# Mutating a nanobody against a Wolbachia tetratricopeptide repeat protein

Target, a tetratricopeptide repeat protein from Wolbachia: MITRKKKTLLERALPISEKHYGPDYFEVAAILTNLSSSYGTLGNHNKQKELLERTLTIKEKHYGPDHFEVARTLANLGNSYRALGTPQKAKELLERALPVLRTCLKSS

Starting nanobody, numbered sequentially along its chain: EVQLVESGGGLVQAGGSLRLFCAASGFTVSDYIMAWLRQAPGKRREWVALIFELGLTTYADSVKDRFTISRDNAKNTVSLQMNSLKPEDTAIYFCARVQPGGRVLWGQGTQVTVSS

Predicted structure:
Amino acid sequence: MITRKKKTLLERALPISEKHYGPDYFEVAAILTNLSSSYGTLGNHNKQKELLERTLTIKEKHYGPDHFEVARTLANLGNSYRALGTPQKAKELLERALPVLRTCLKSS
Amino acid sequence: EVQLVESGGGLVQAGGSLRLFCAASGFTVSDYIMAWLRQAPGKRREWVALIFELGLTTYADSVKDRFTISRDNAKNTVSLQMNSLKPEDTAIYFCARVQPGGRVLWGQGTQVTVSS
Repeated sequence: MITRKKKTLLERALPISEKHYGPDYFEVAAILTNLSSSYGTLGNHNKQKELLERTLTIKEKHYGPDHFEVARTLANLGNSYRALGTPQKAKELLERALPVLRTCLKSS
Repeated sequence: EVQLVESGGGLVQAGGSLRLFCAASGFTVSDYIMAWLRQAPGKRREWVALIFELGLTTYADSVKDRFTISRDNAKNTVSLQMNSLKPEDTAIYFCARVQPGGRVLWGQGTQVTVSS
């Protein structure tokens, strides 16, 4: 119920953000991430994965492949693969993310 | 105001179990990567467990299969279940929120002491 309301609002916001910023701009990535969470909560893990893959592309372009935000997205994409029954792919994505995350935790 | 308050620490015999709790206020725990870290006497602070926004978890090798991080979104808490405790697990344990950009907000910590 709350999740469906959040999803509806995000689906309305996405095209507005895409028109304003462009479809591959960083602000679009934030909406895609939140929308992916809503789809996952509602059980649509394929759509969740699709949105996170797009998010990853945007963040890799904006930040470069070794940035915290890319690592964060890799881990969340791994979760969608786990939910879809492919835990080995989830492990591979997490292993790519961990060195970056560990560096952030040490620096803090 | 954003706060993290840890509880559940104490003295426990080797082989025993303990559950730590982190009460968060001022933000929603599922919107951030949440973590447990620990600092043993004379050592640097080290990460122990992470839980990601979408629920994936990962653990340091030293605690894998013994510790479980979990989250209760209704209570806005993060927990660490610690089983098969060893004297080398003795440390101050910190709950942490990883902020956008990778900066970390810490709680004040809770002491865990594991006796032989």

All structures and binding outcomes here are computed predictions, not measurements.

## Round 1

Binder L54 lies against target S37, N76 and N79, its backbone hydrogen-bonding to both asparagines. Binder G101 grazes target F68 and E69, and binder V104 meets target S108. What does L54→S + G101→F + V104→L do?

Predicted binding is about the same, so the starting design remains the baseline. S54 hydrogen-bonds to target N76 but loses target S37 and the backbone bond to N79. F101 reaches target Y63, H67 and E69, and L104 adds target L105. Elsewhere, binder D31 gains a salt bridge with target K6 while some packing disappears, so gains and losses may cancel.

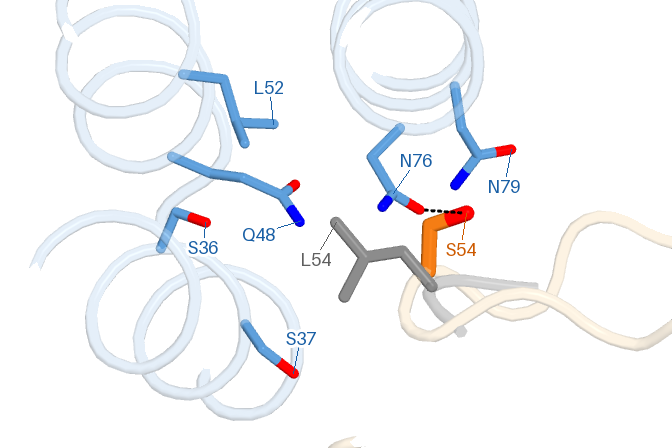
L54→S, with the old side chain gray, the new one orange, and target residues including S37, N76 and N79 blue. These views use one predicted model apiece and draw its polar contacts as dashes; the text goes by what most predictions agree on, which may be fewer bonds.

## Round 2

Binder P100, in CDR3, only brushes target F68, E69 and R72. How does P100→Q fare?

The predicted effect is neutral, and the baseline stays. Glutamine skims target F26, F68 and E69, apparently finding no firm partner for its amide.

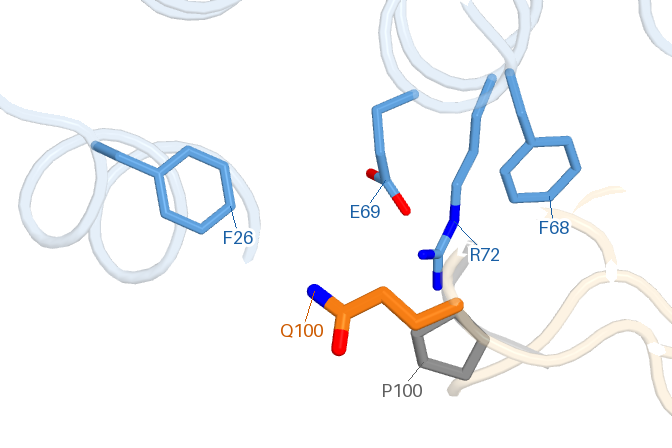
P100→Q beside target F26, F68, E69 and R72.

## Round 3

In CDR1, binder I33 rests on target F68 and R72. What follows from I33→H?

The variant is predicted to bind worse and is dropped. Its position on the target is uncertain, but a flat, polar ring plausibly suits this spot less than an aliphatic side chain.

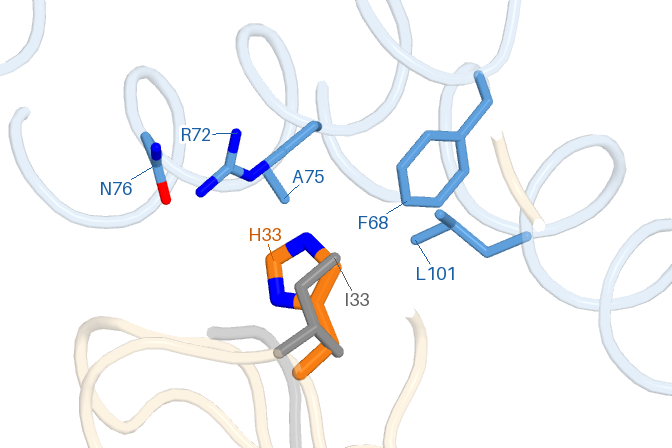
I33→H with target F68, R72 and L101.

## Round 4

Binder F52, in CDR2, sits against target A75, L94 and L101, while binder L54 meets target S37, N76 and N79. What is the effect of F52→M + L54→V?

The modelled interface deteriorates, and neither mutation is kept. No reliable binding geometry emerges. Losing an aromatic ring from a hydrophobic patch could be responsible, as could valine's branching next to the backbone.

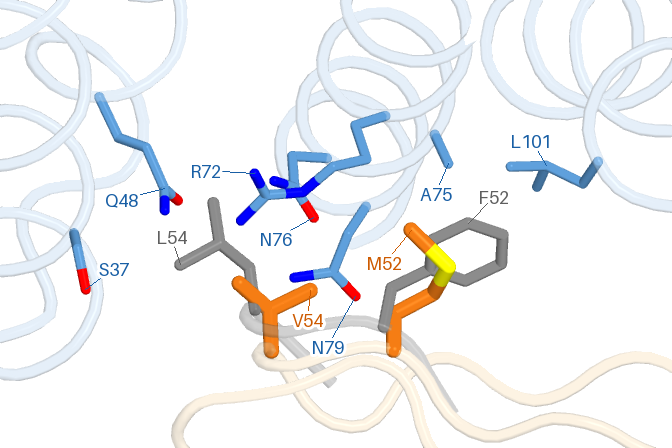
F52→M + L54→V among target A75, N76, N79 and L101.

## Round 5

Binder L50 contacts target L105, binder L54 holds target N76 and N79, and binder G55 grazes target N79 and R82. What happens with L50→E + L54→H + G55→R?

The predicted effect is strongly negative, leaving the baseline in place. The complex is too uncertain to show new contacts. A charge placed against a target leucine is one plausible cost, though any of the three mutations could contribute.

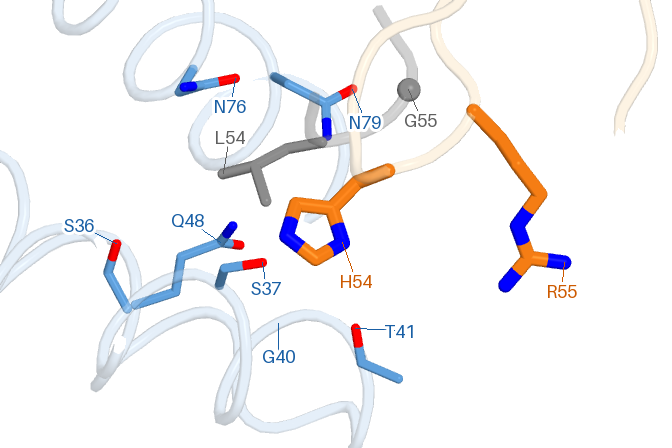
L54→H + G55→R near target S37, N76 and N79.

## Round 6

Binder G101 has no side chain and scarcely reaches target F68 and E69. What does G101→F do alone?

The modelled interface is about as good as before, and glycine stays. The ring lies against target Y63, H67 and E69, and the backbone hydrogen-bonds to E69. These contacts do not explain why no benefit appears.

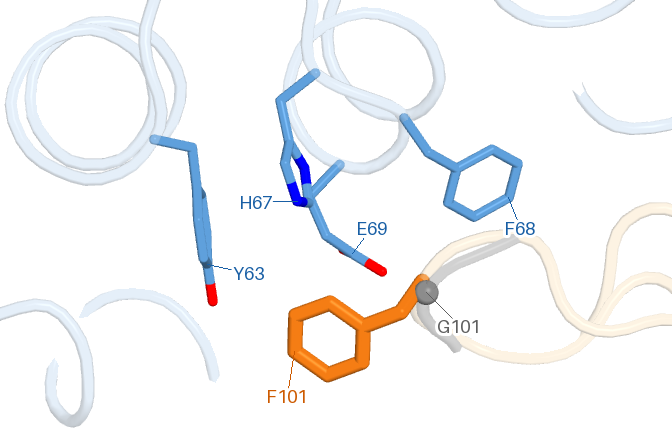
G101→F with target Y63, H67, F68 and E69.

## Round 7

Binder L54 touches target S37 and bonds through its backbone to target N76 and N79. How does its isomer compare in L54→I?

Isoleucine is computed to be unfavorable and is discarded. The binder can no longer be placed reliably. Since size and hydrophobicity hardly change, shape is the likely cause: branching at the beta carbon may disturb those backbone hydrogen bonds, as valine might in round 4.

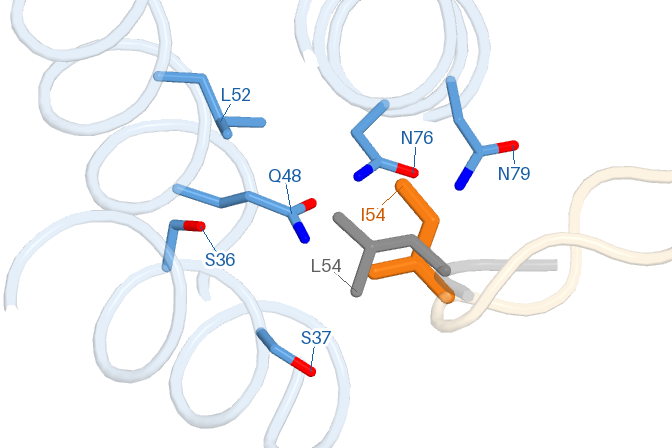
L54→I beside target S37, Q48, N76 and N79.

## Round 8

Binder L56, in CDR2, lies across target N79, R82 and L94. What comes of L56→R?

This design is predicted to bind worse, so leucine remains. There is no dependable structure to inspect, but arginine would bring positive charge near target R82 and probably cover L94 less well.

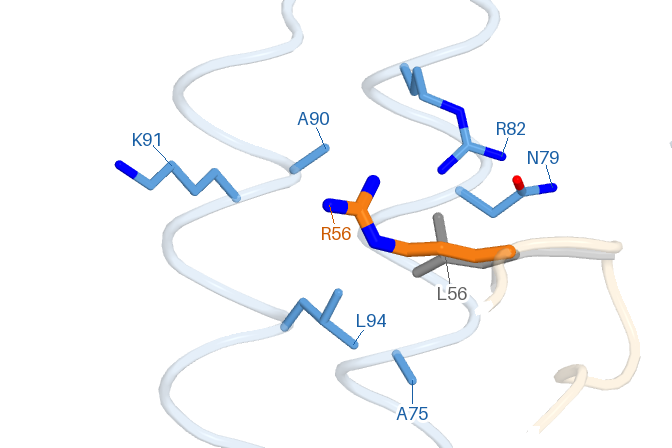
L56→R near target N79, R82, K91 and L94.

## Round 9

Binder E53 leans on target R72, forms a salt bridge with it, and hydrogen-bonds to target N76. What does E53→D change?

Predicted binding holds level, and the baseline is retained. The shorter acid keeps only the salt bridge, while binder L37 picks up target L105. The charge pair may be what matters most here.

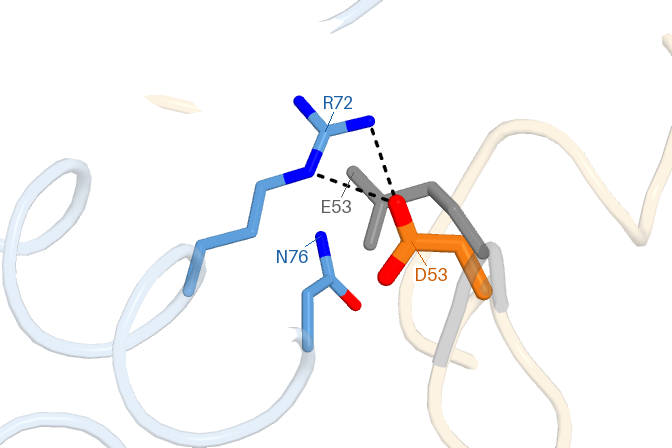
E53→D with target R72 and N76.

## Round 10

Binder L50 rests on target L105, and binder L54 on target S37, N76 and N79. How does L50→N + L54→I turn out?

The pair is computed to be unfavorable and is set aside. Its contacts are uncertain. L54→I is already detrimental alone, so this round says little about asparagine at position 50.

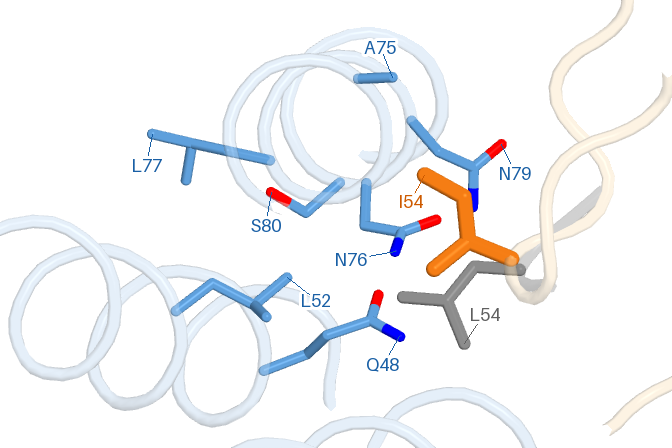
L54→I, overlaid on the baseline's pose, near target Q48, N76 and N79.

## Round 11

In CDR3, binder Q99 brushes target F68 and binder V104 contacts target S108. What results from Q99→G + V104→T?

The variant is predicted to bind far better and becomes the baseline. The T104 hydroxyl, which valine lacks, can account for a new hydrogen bond to the backbone of target C104. G99 only skims target F68 and C104.

Elsewhere, binder I33 gains target L101, and binder L37 and V98 gain target L105. V98 leaves target F68, and binder E53 keeps only its salt bridge. Glycine's flexibility and the new bond may let the binder settle onto the target's leucines, but neither mutation is tested alone.

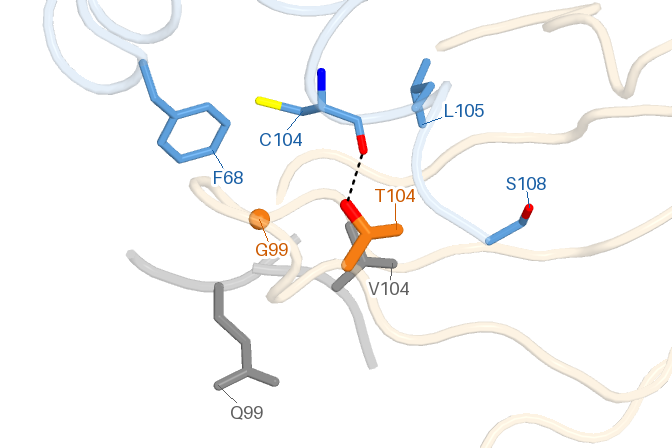
Q99→G + V104→T with target F68, C104, L105 and S108.

## Round 12

Binder E53 now pairs with target R72, binder L54 meets target S37, N76 and N79, and binder T58 touches target L94. What does E53→H + L54→S + T58→F bring?

The modelled interface deteriorates sharply, and the baseline stands. No trustworthy arrangement is found. Serine is tolerated in round 1, which casts more suspicion on the lost salt bridge or the bulky ring at position 58.

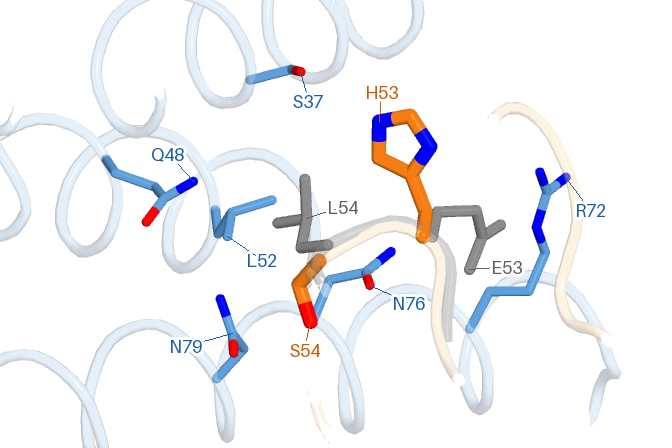
E53→H + L54→S, overlaid on the baseline's pose, near target R72, N76 and N79.

## Round 13

Binder L54 sits by target S37, N76 and N79, binder T58 by target L94, and binder P100 now rests on target F68. How does L54→F + T58→V + P100→E perform?

The predicted effect is negative, so none is carried forward. The binder shifts, with F54 on target A75, N76 and N79, and V58 on target L98. E100 forms salt bridges with target K59 and R72 but approaches the like-charged target E69. That repulsion, together with lost packing on target L94, L101 and L105, may outweigh the new bridges.

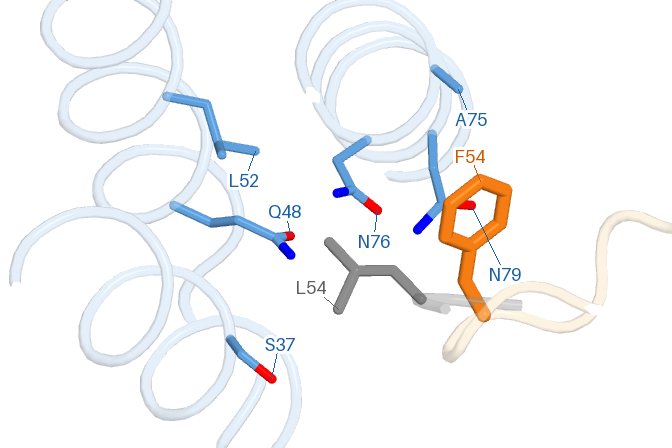
L54→F among target A75, N76 and N79.

## Round 14

Binder I33 contacts target F68, R72 and L101, binder V98 contacts target L105, and binder T104 bonds to target C104. What about I33→E + V98→W + T104→W?

The combination is computed to be highly unfavorable and is dropped. Its geometry is unresolved, leaving several possible causes: charge in a largely hydrophobic site, crowding by two tryptophans, and loss of the threonine hydroxyl.

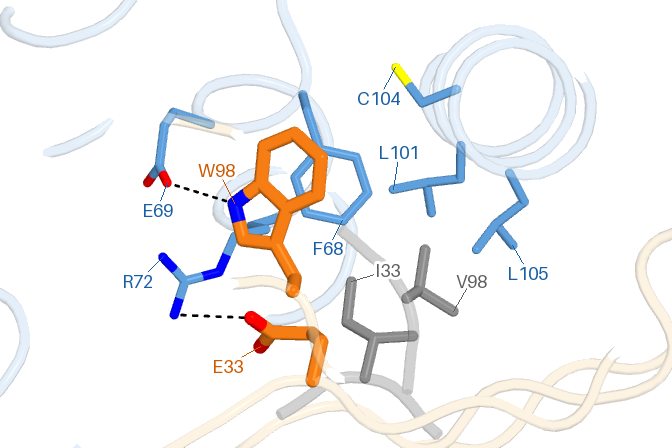
I33→E + V98→W near target F68, R72, L101 and L105.

## Round 15

Binder L54 touches target S37, N76 and N79, binder L56 touches target N79 and L94, and binder G102 grazes target S107. Where does L54→F + L56→M + G102→P lead?

The modelled interface improves, and all three mutations enter the baseline. F54 extends to target Q48 and L52 and regains the backbone bond to target N76, which binder E53 also bonds to again. M56 adds target G78 and A90, while P102 makes no lasting contact.

The longer side chains may fill the surface more fully, and proline may stiffen CDR3. Credit cannot be divided, particularly as F54 also appears in the unfavorable round 13.

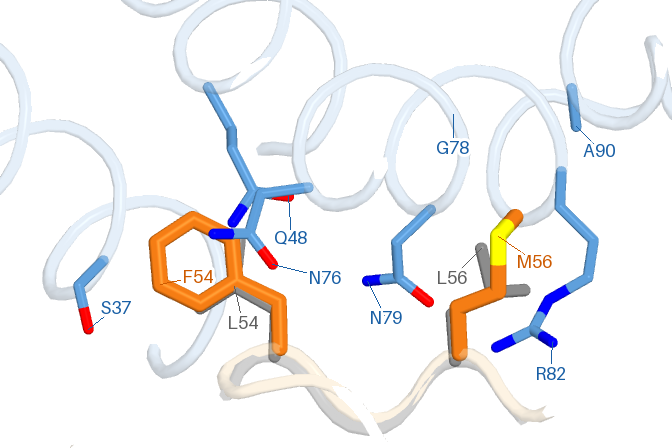
L54→F + L56→M with target Q48, N76, G78, N79 and A90.

## Round 16

Binder F54 covers target S37, Q48, L52, N76 and N79, with backbone bonds to both asparagines. What does F54→Q do?

The glutamine variant is predicted to bind better and is kept. Q54 hydrogen-bonds to target S36 and Q48, still lies against S37 and N76, and preserves both backbone bonds. This site is mostly polar, so an amide probably satisfies groups that a ring merely covers.

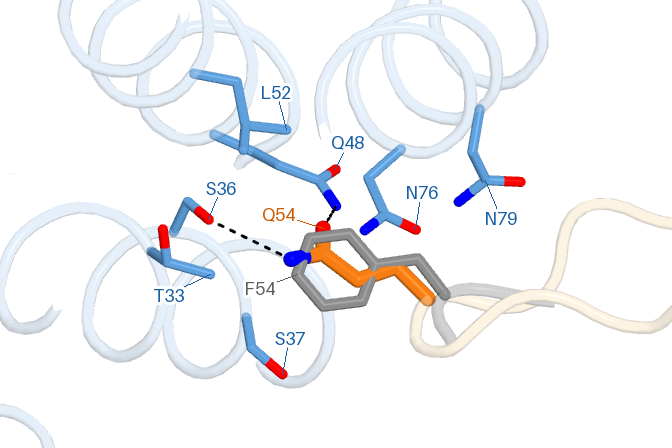
F54→Q among target S36, S37, Q48, N76 and N79.

## What this target wants from a binder

The best design carries L54→Q + L56→M + Q99→G + G102→P + V104→T and is predicted to bind far better than the start, with a confidently modelled interface.

Final sequence: EVQLVESGGGLVQAGGSLRLFCAASGFTVSDYIMAWLRQAPGKRREWVALIFEQGMTTYADSVKDRFTISRDNAKNTVSLQMNSLKPEDTAIYFCARVGPGPRTLWGQGTQVTVSS

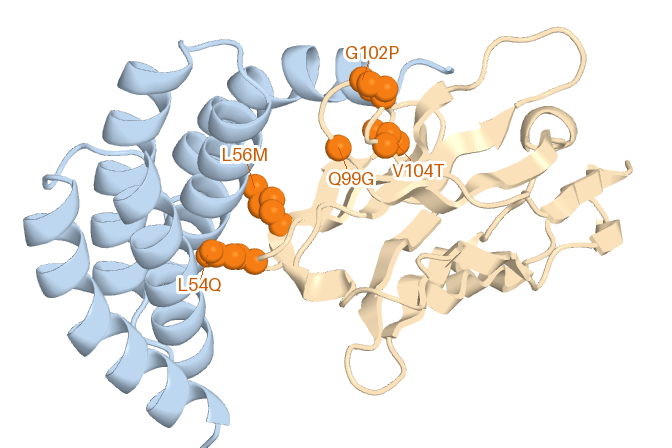
The final complex, with the target pale blue, the binder pale orange, and side chains that differ from the start as orange spheres.

The predictions favor hydrophobic cover for target L94, L101 and L105, supplied by binder I33, L37, W47, F52, M56 and V98. Beside that patch they favor polar partners: an acid at binder position 53 for target R72, and glutamine at binder position 54, with its backbone bonded to target N76 and N79. In CDR3, they favor glycine at 99 together with threonine at 104, which bonds to the target's backbone.

The clearest things to avoid in the binder are histidine at 33, beta-branched isoleucine at 54 and arginine at 56, each computed to be unfavorable alone. Combined mutations also cast doubt on acids at 33 and 50 and on large rings at 58, 98 and 104. Extra contacts from positions 100 and 101 bring no predicted gain in the variants tried.